# Tuning a nanobody against a DprA/Smf protein

The target is the putative Rossmann fold nucleotide-binding protein DprA/Smf involved in DNA uptake, from Eubacteriales.

Target sequence: MRVIVCGGRDFQDKDFCFRKLDEIISPLKNIEIVSGNAKGADAFGEEYALKKGLKLSVFKADWKKYGRAAGPIRNREMYHYALEDHPMIIAFWDGVSKGTKNMIDVASKNGADIHIVKI

Starting nanobody, numbered sequentially along the chain: DVQLVESGGGLVQAGGSLRLSCAASGFTFSDYPMYWGRQAPGKGREWVSGILRNGGVTAYASSVKGRFTISRDNAKNTLYLQMNNLKPEDTALYYCAKARSPPQGGEYWGQGTQVTVSS

All structures here are predicted, and every effect on binding is computed from them rather than measured.

1. The first candidate changes the nanobody's R to N at position 100, in CDR3, and the predicted effect is positive. Like the arginine, N100 rests against target S57, hydrogen bonds to target Y81 and pairs its backbone with that of target V58. It also adds a hydrogen bond to S57, which suggests that a short amide suits this target strand. Nearby, binder P103 gains contact with target E77, while binder P102 loses touch with S57. This candidate becomes the parent, the design on which new substitutions are made and against which they are judged.

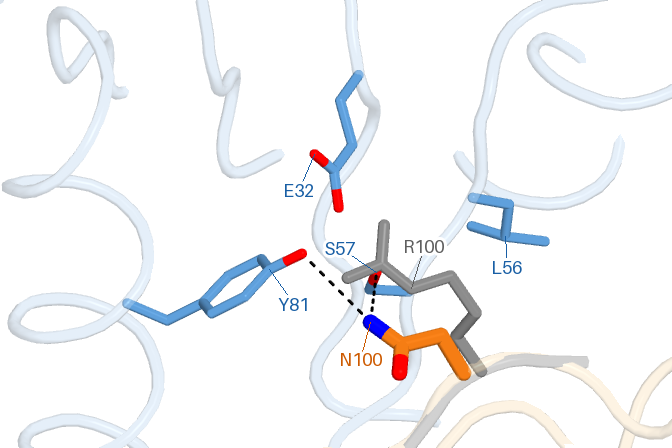
R to N at position 100, with the old side chain in gray, the new one in orange and target E32, L56, S57 and Y81 in blue. Dashes in these pictures mark polar contacts in a single prediction; only those that persist from model to model count as bonds in the text.

2. Two CDR3 substitutions come together, A to V at position 99 and P to H at position 103. Their predicted effect is positive. A99 has no consistent partner, whereas the larger valine reaches the hydrophobic target residues L56 and V58. H103 keeps the proline's contacts with target F59 and E77. Binder P102 also regains target S57, and binder Q104 meets target K60. The added hydrophobic packing is a plausible reason, but neither substitution can take the credit alone. Both pass into the new parent.

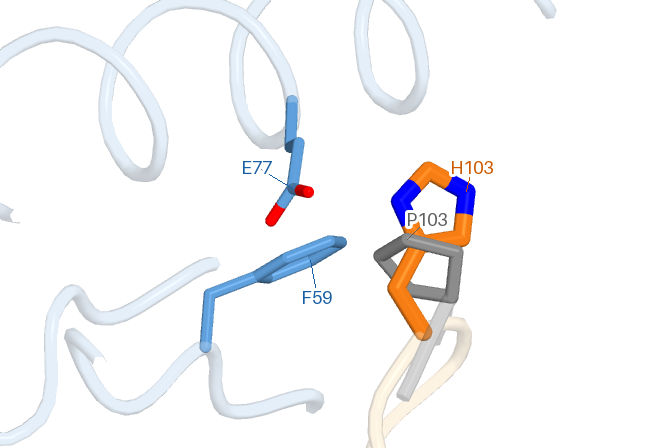
P to H at position 103, beside target F59 and E77.

3. Y to D at position 35, in CDR1, has a strongly negative predicted effect. The tyrosine lies against target L50, and with aspartate the nanobody can no longer be placed reliably on the target. A likely reason is that a small, charged group is a poor substitute for an aromatic ring beside a leucine. The parent keeps Y35.

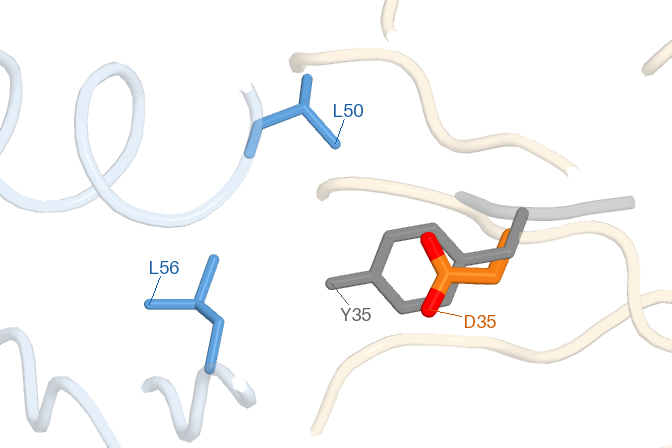
Y to D at position 35, with target L50 and L56.

4. For Q to S at position 104, in CDR3, the predicted effect is neutral. The glutamine leans on target K60 and hydrogen bonds to its backbone, while the shorter serine makes no lasting contact. Since losing these interactions costs so little, they probably carry little of the interface. The parent is unchanged.

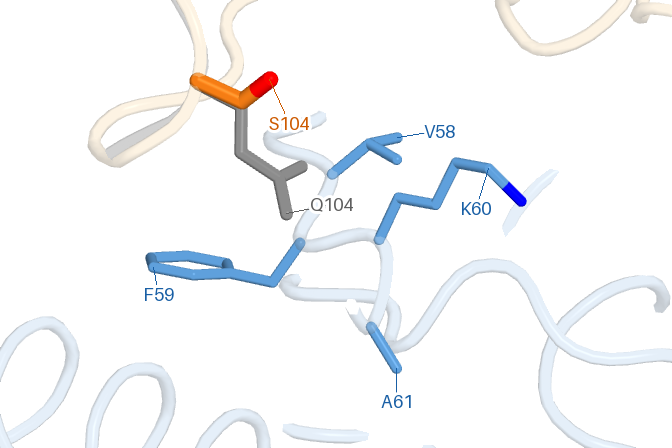
Q to S at position 104, near target V58, F59, K60 and A61.

5. This candidate pairs N to K at position 100 with Q to E at position 104, and predicted binding stays about level. K100 keeps the hydrogen bonds to target V58 and Y81, but loses the one to target S57 and brings its positive charge close to target R2. E104 lets go of target K60, whose backbone now bonds to binder H103. The substitutions could be individually harmless or could offset each other, and this candidate alone cannot say which. The parent stands.

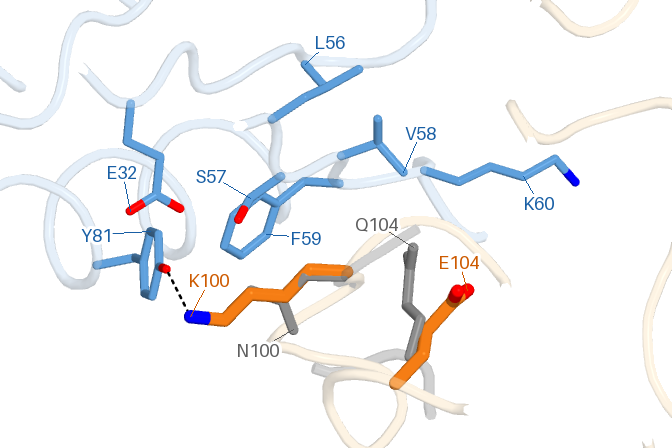
N to K at position 100 and Q to E at position 104, with target residues including S57, V58, K60 and Y81.

6. Changing I to F at position 51, in CDR2, gives a strongly negative predicted effect. Either side chain only grazes target L50, but contacts shift elsewhere. Binder Y32 moves from target V58 to K60, binder P102 leaves target S57, binder W47 meets target G53, and binder R53 forms a salt bridge with target E46. Position 51 usually points into a nanobody's core, so the bulkier ring may disturb how the loops are presented. I51 stays.

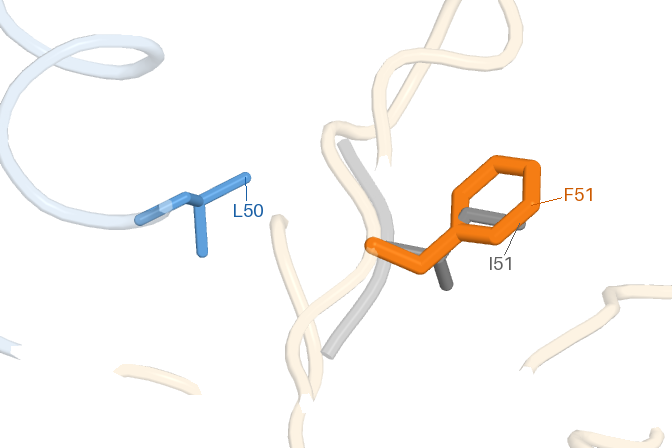
I to F at position 51, with target L50.

7. Next come I to M at position 51 and N to I at position 100. Together their predicted effect is strongly negative. M51 remains at the fringe of target L50. I100, whose side chain cannot hydrogen bond, loses the links to target S57 and Y81, and the backbone pairing with target V58 passes to binder S101. Binder V99 and Y32 also come away from V58. CDR3 appears to slip along the target strand, although the methionine may share the blame. Neither substitution is kept.

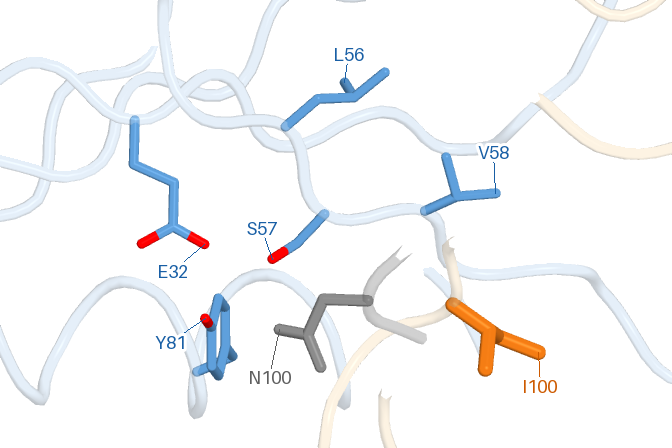
N to I at position 100, among target E32, L56, S57, V58 and Y81.

8. T to Y at position 58, in CDR2, makes no appreciable difference to predicted binding. The threonine's backbone hydrogen bonds to target K51, while the tyrosine only skims target L50 and K51. Over in CDR3, H103 replaces Q104 as the partner of the target K60 backbone. The large ring seems to be tolerated without finding useful packing, and the parent retains T58.

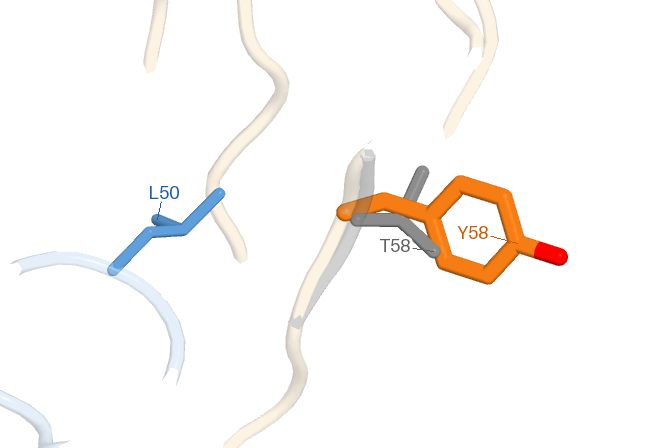
T to Y at position 58, with target L50.

9. P to Y at position 33, in CDR1, is combined with L to Y at position 52, in CDR2. The predicted effect is strongly negative, and no dependable binding arrangement emerges. In the parent, P33 lightly touches target E46 and L56, and L52 sits against E46, E47 and L50 on a target helix. There may be too little room for the added rings, though the damage cannot be assigned to either one. Both are dropped.

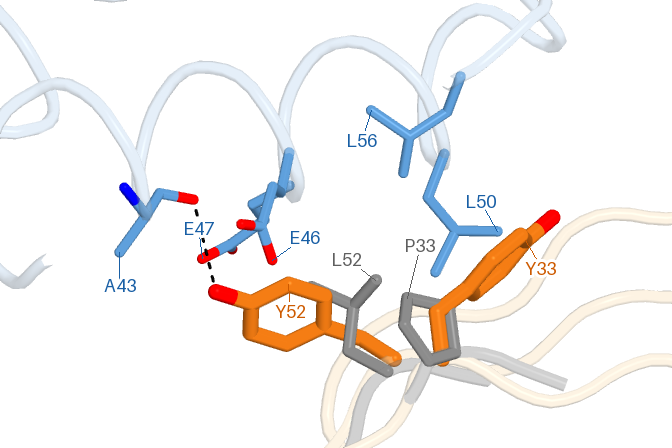
P to Y at position 33 and L to Y at position 52, facing target A43, E46, E47, L50 and L56.

10. Q to E at position 104 now appears alone, and its predicted effect is positive. The glutamate only brushes target K60, and the hydrogen bond to that residue's backbone passes to binder H103. Binder R53 also no longer sits close to the like charge of K60. Because the H103 bond appears in neutral candidates 5 and 8 too, a better charge balance around the lysine may be the more important change. Comparison with candidate 5 further suggests that K100 cancels the benefit. E104 joins the parent.

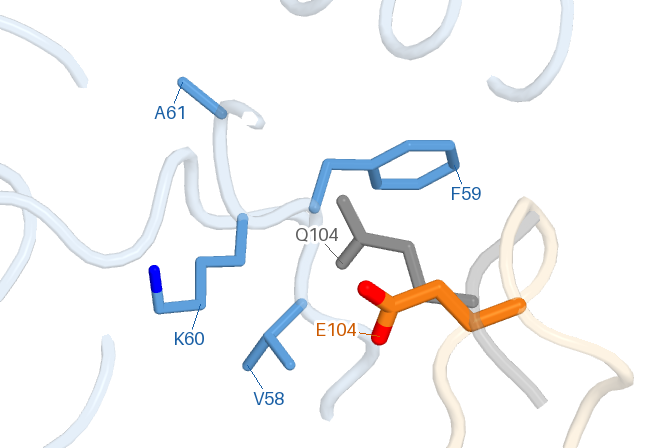
Q to E at position 104, near target V58, F59, K60 and A61.

11. With R to S at position 53 and T to A at position 58, both in CDR2, the predicted effect is negative. R53 lies along target N37 and hydrogen bonds to its side chain and backbone, all of which serine gives up. Binder position 58 is peripheral before and after. New contacts, from binder D31 to target N37 and from binder V57 to target K51, do not make up the difference. Losing the arginine's reach is the likelier cause, but it is not tested alone. The parent keeps both residues.

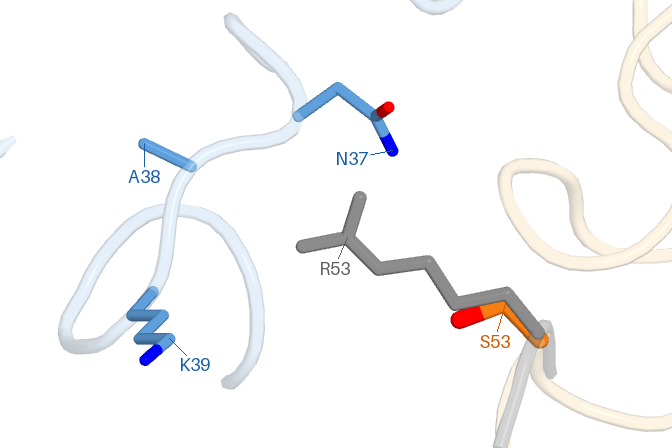
R to S at position 53, beside target N37, A38 and K39.

12. A negative predicted effect follows from Y to L at position 35. In this parent the tyrosine makes only light contact with target L50 and L56. Leucine keeps just the touch on L50, while binder P33 gains contact with target V58. With aspartate also failing here, the aromatic ring may be filling space or supporting neighboring loops in a way that smaller residues cannot. Y35 remains.

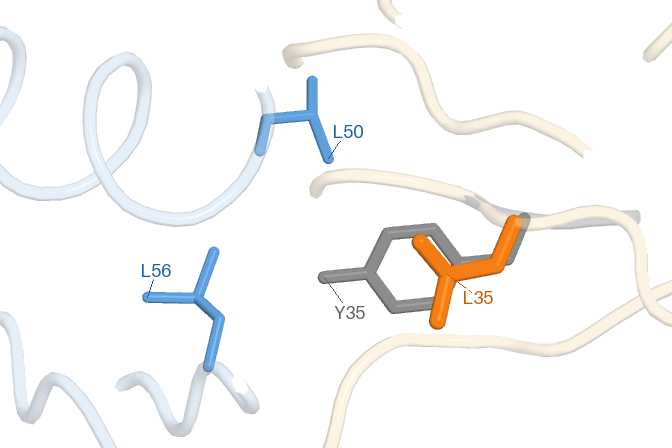
Y to L at position 35, with target L50 and L56.

13. N to S at position 54, in CDR2, comes out neutral in the prediction. Neither residue holds a contact with the target, so exchanging one small polar side chain for another presumably leaves the interface undisturbed. The substitution is not carried forward.

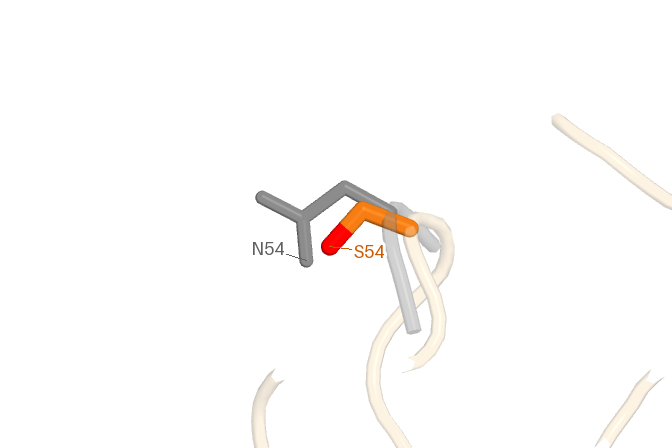
N to S at position 54, with no target residue near enough to be drawn.

14. For G to W at position 50, in CDR2, the predicted effect is strongly negative. The binder's glycine sits just within reach of target L50, and the tryptophan version has no trustworthy placement on the target. Glycine has no side chain, and the space it leaves may be what lets the target helix come close. The parent keeps G50.

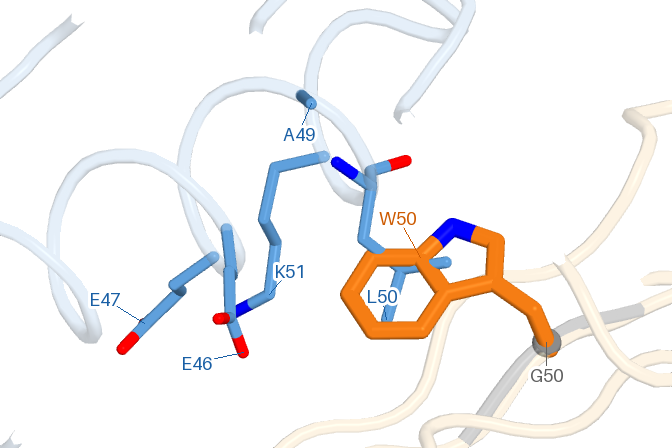
G to W at position 50, laid onto the parent's pose, with target E46, E47, A49, L50 and K51.

15. G to T at position 50 puts a smaller side chain at the same site. This too has a strongly negative predicted effect, even though both the threonine and binder V57 now press against target L50. The contacts alone do not explain the loss. Taken with the tryptophan result, it suggests that this site needs the space or backbone freedom of glycine, and that extra contact need not mean a better fit. G50 stays again.

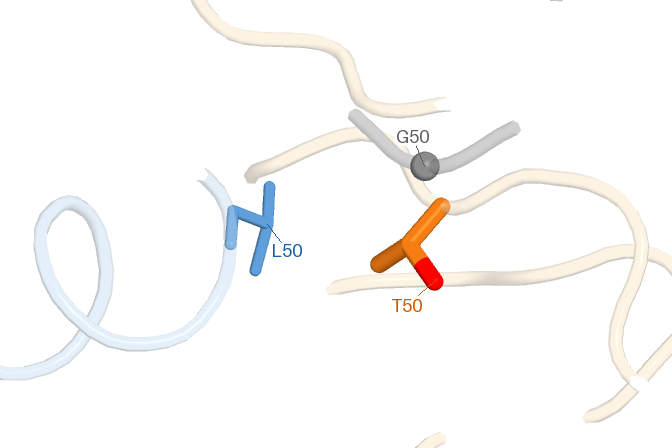
G to T at binder position 50, with target L50.

16. H to N at position 103, in CDR3, leaves predicted binding essentially unchanged. Asparagine preserves the histidine's packing against target F59 and E77 and its hydrogen bond to the target K60 backbone. It adds a hydrogen bond to E77 without a clear benefit, perhaps because such a bond competes with water. The parent continues with H103.

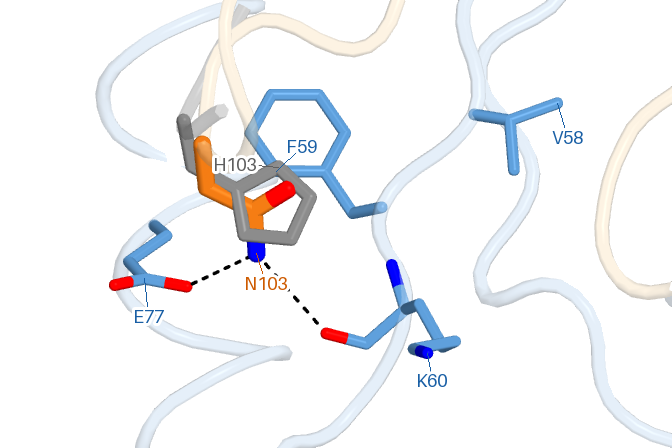
H to N at position 103, among target V58, F59, K60 and E77.

17. V to A at position 99 and N to R at position 100 restore two starting residues, and the predicted effect is strongly negative. In the parent, V99 covers target L56 and V58, while N100 hydrogen bonds to target S57, V58 and Y81. After the reversal, the complex is too uncertain for contacts to be read. The starting nanobody does dock in its model with A99 and R100, so their effect seems to depend on the rest of CDR3, which now carries H103 and E104. The reversal is discarded.

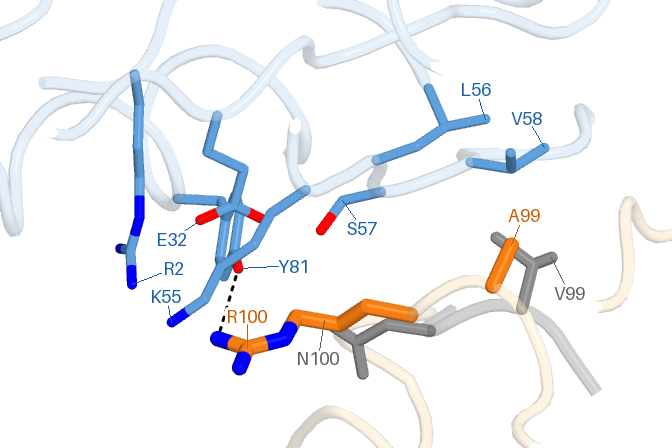
V to A at position 99 and N to R at position 100, with target residues including R2, L56, S57, V58 and Y81.

18. V to N at position 57, in CDR2, has a strongly negative predicted effect. Both side chains rest against target E47. Elsewhere, binder R53 loses a hydrogen bond to target N37, while binder D31, Y32 and P33 gain contacts with target N37, K60 and L56, respectively. The branched, nonpolar valine may help hold CDR2 in shape, but the contacts do not clearly account for so large a loss. V57 is retained.

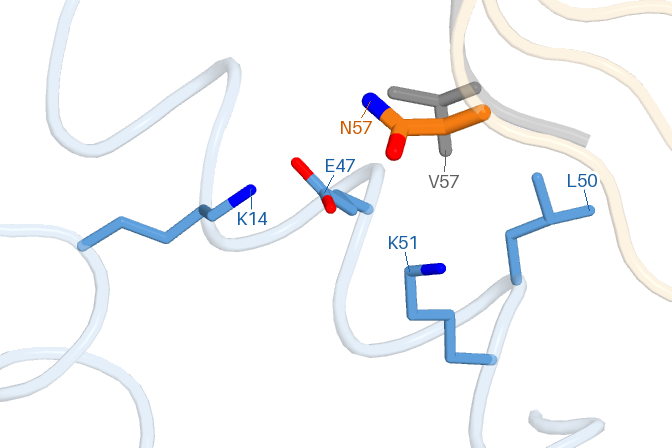
V to N at position 57, with target K14, E47, L50 and K51.

The best design overall is candidate 10, which carries A to V at position 99, R to N at position 100, P to H at position 103 and Q to E at position 104. Its predicted binding is far better than that of the starting nanobody, and its interface is modelled with confidence.

Final sequence: DVQLVESGGGLVQAGGSLRLSCAASGFTFSDYPMYWGRQAPGKGREWVSGILRNGGVTAYASSVKGRFTISRDNAKNTLYLQMNNLKPEDTALYYCAKVNSPHEGGEYWGQGTQVTVSS

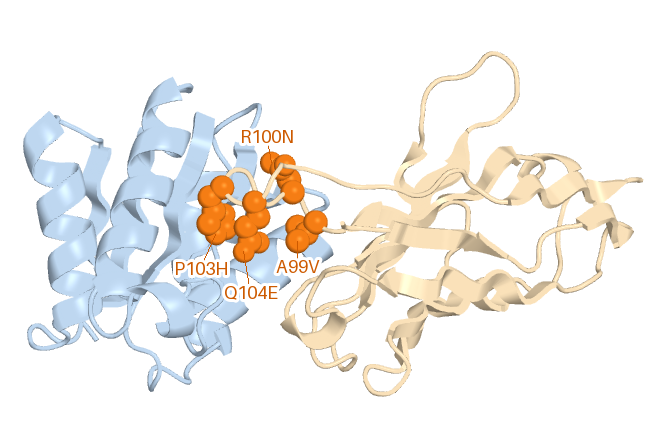
The whole final complex, with the target in pale blue, the nanobody in pale orange and the side chains that differ from the start as orange spheres.

The predictions favor a binder whose CDR3 lies along the target strand from L56 to F59. That means a compact hydrophobic residue such as valine at position 99, and a short polar one at 100, where asparagine bonds to target S57 and Y81 while pairing with the V58 backbone. Binder P102 and either histidine or asparagine at 103 cover target F59, and binder Y32 rests on target V58. Acidic residues are favored around target K60, with binder D31 forming a salt bridge and E104 sitting nearby.

Against the target's helix and its N37 loop, the predictions favor the starting residues: nonpolar L52, V57 and A59 on the helix, and the long, hydrogen-bonding R53 at the loop. Binder Y35, G50 and I51 are also best kept, though they hardly touch the target, while positions 54 and 58 each tolerate a substitution. The changes to avoid are a side chain at 50, a bulky ring at 51, loss of the ring at 35 and a polar amide at 57. Tyrosines at 33 and 52, serine at 53 and isoleucine at 100 are suspect as well, although each appears only alongside another substitution.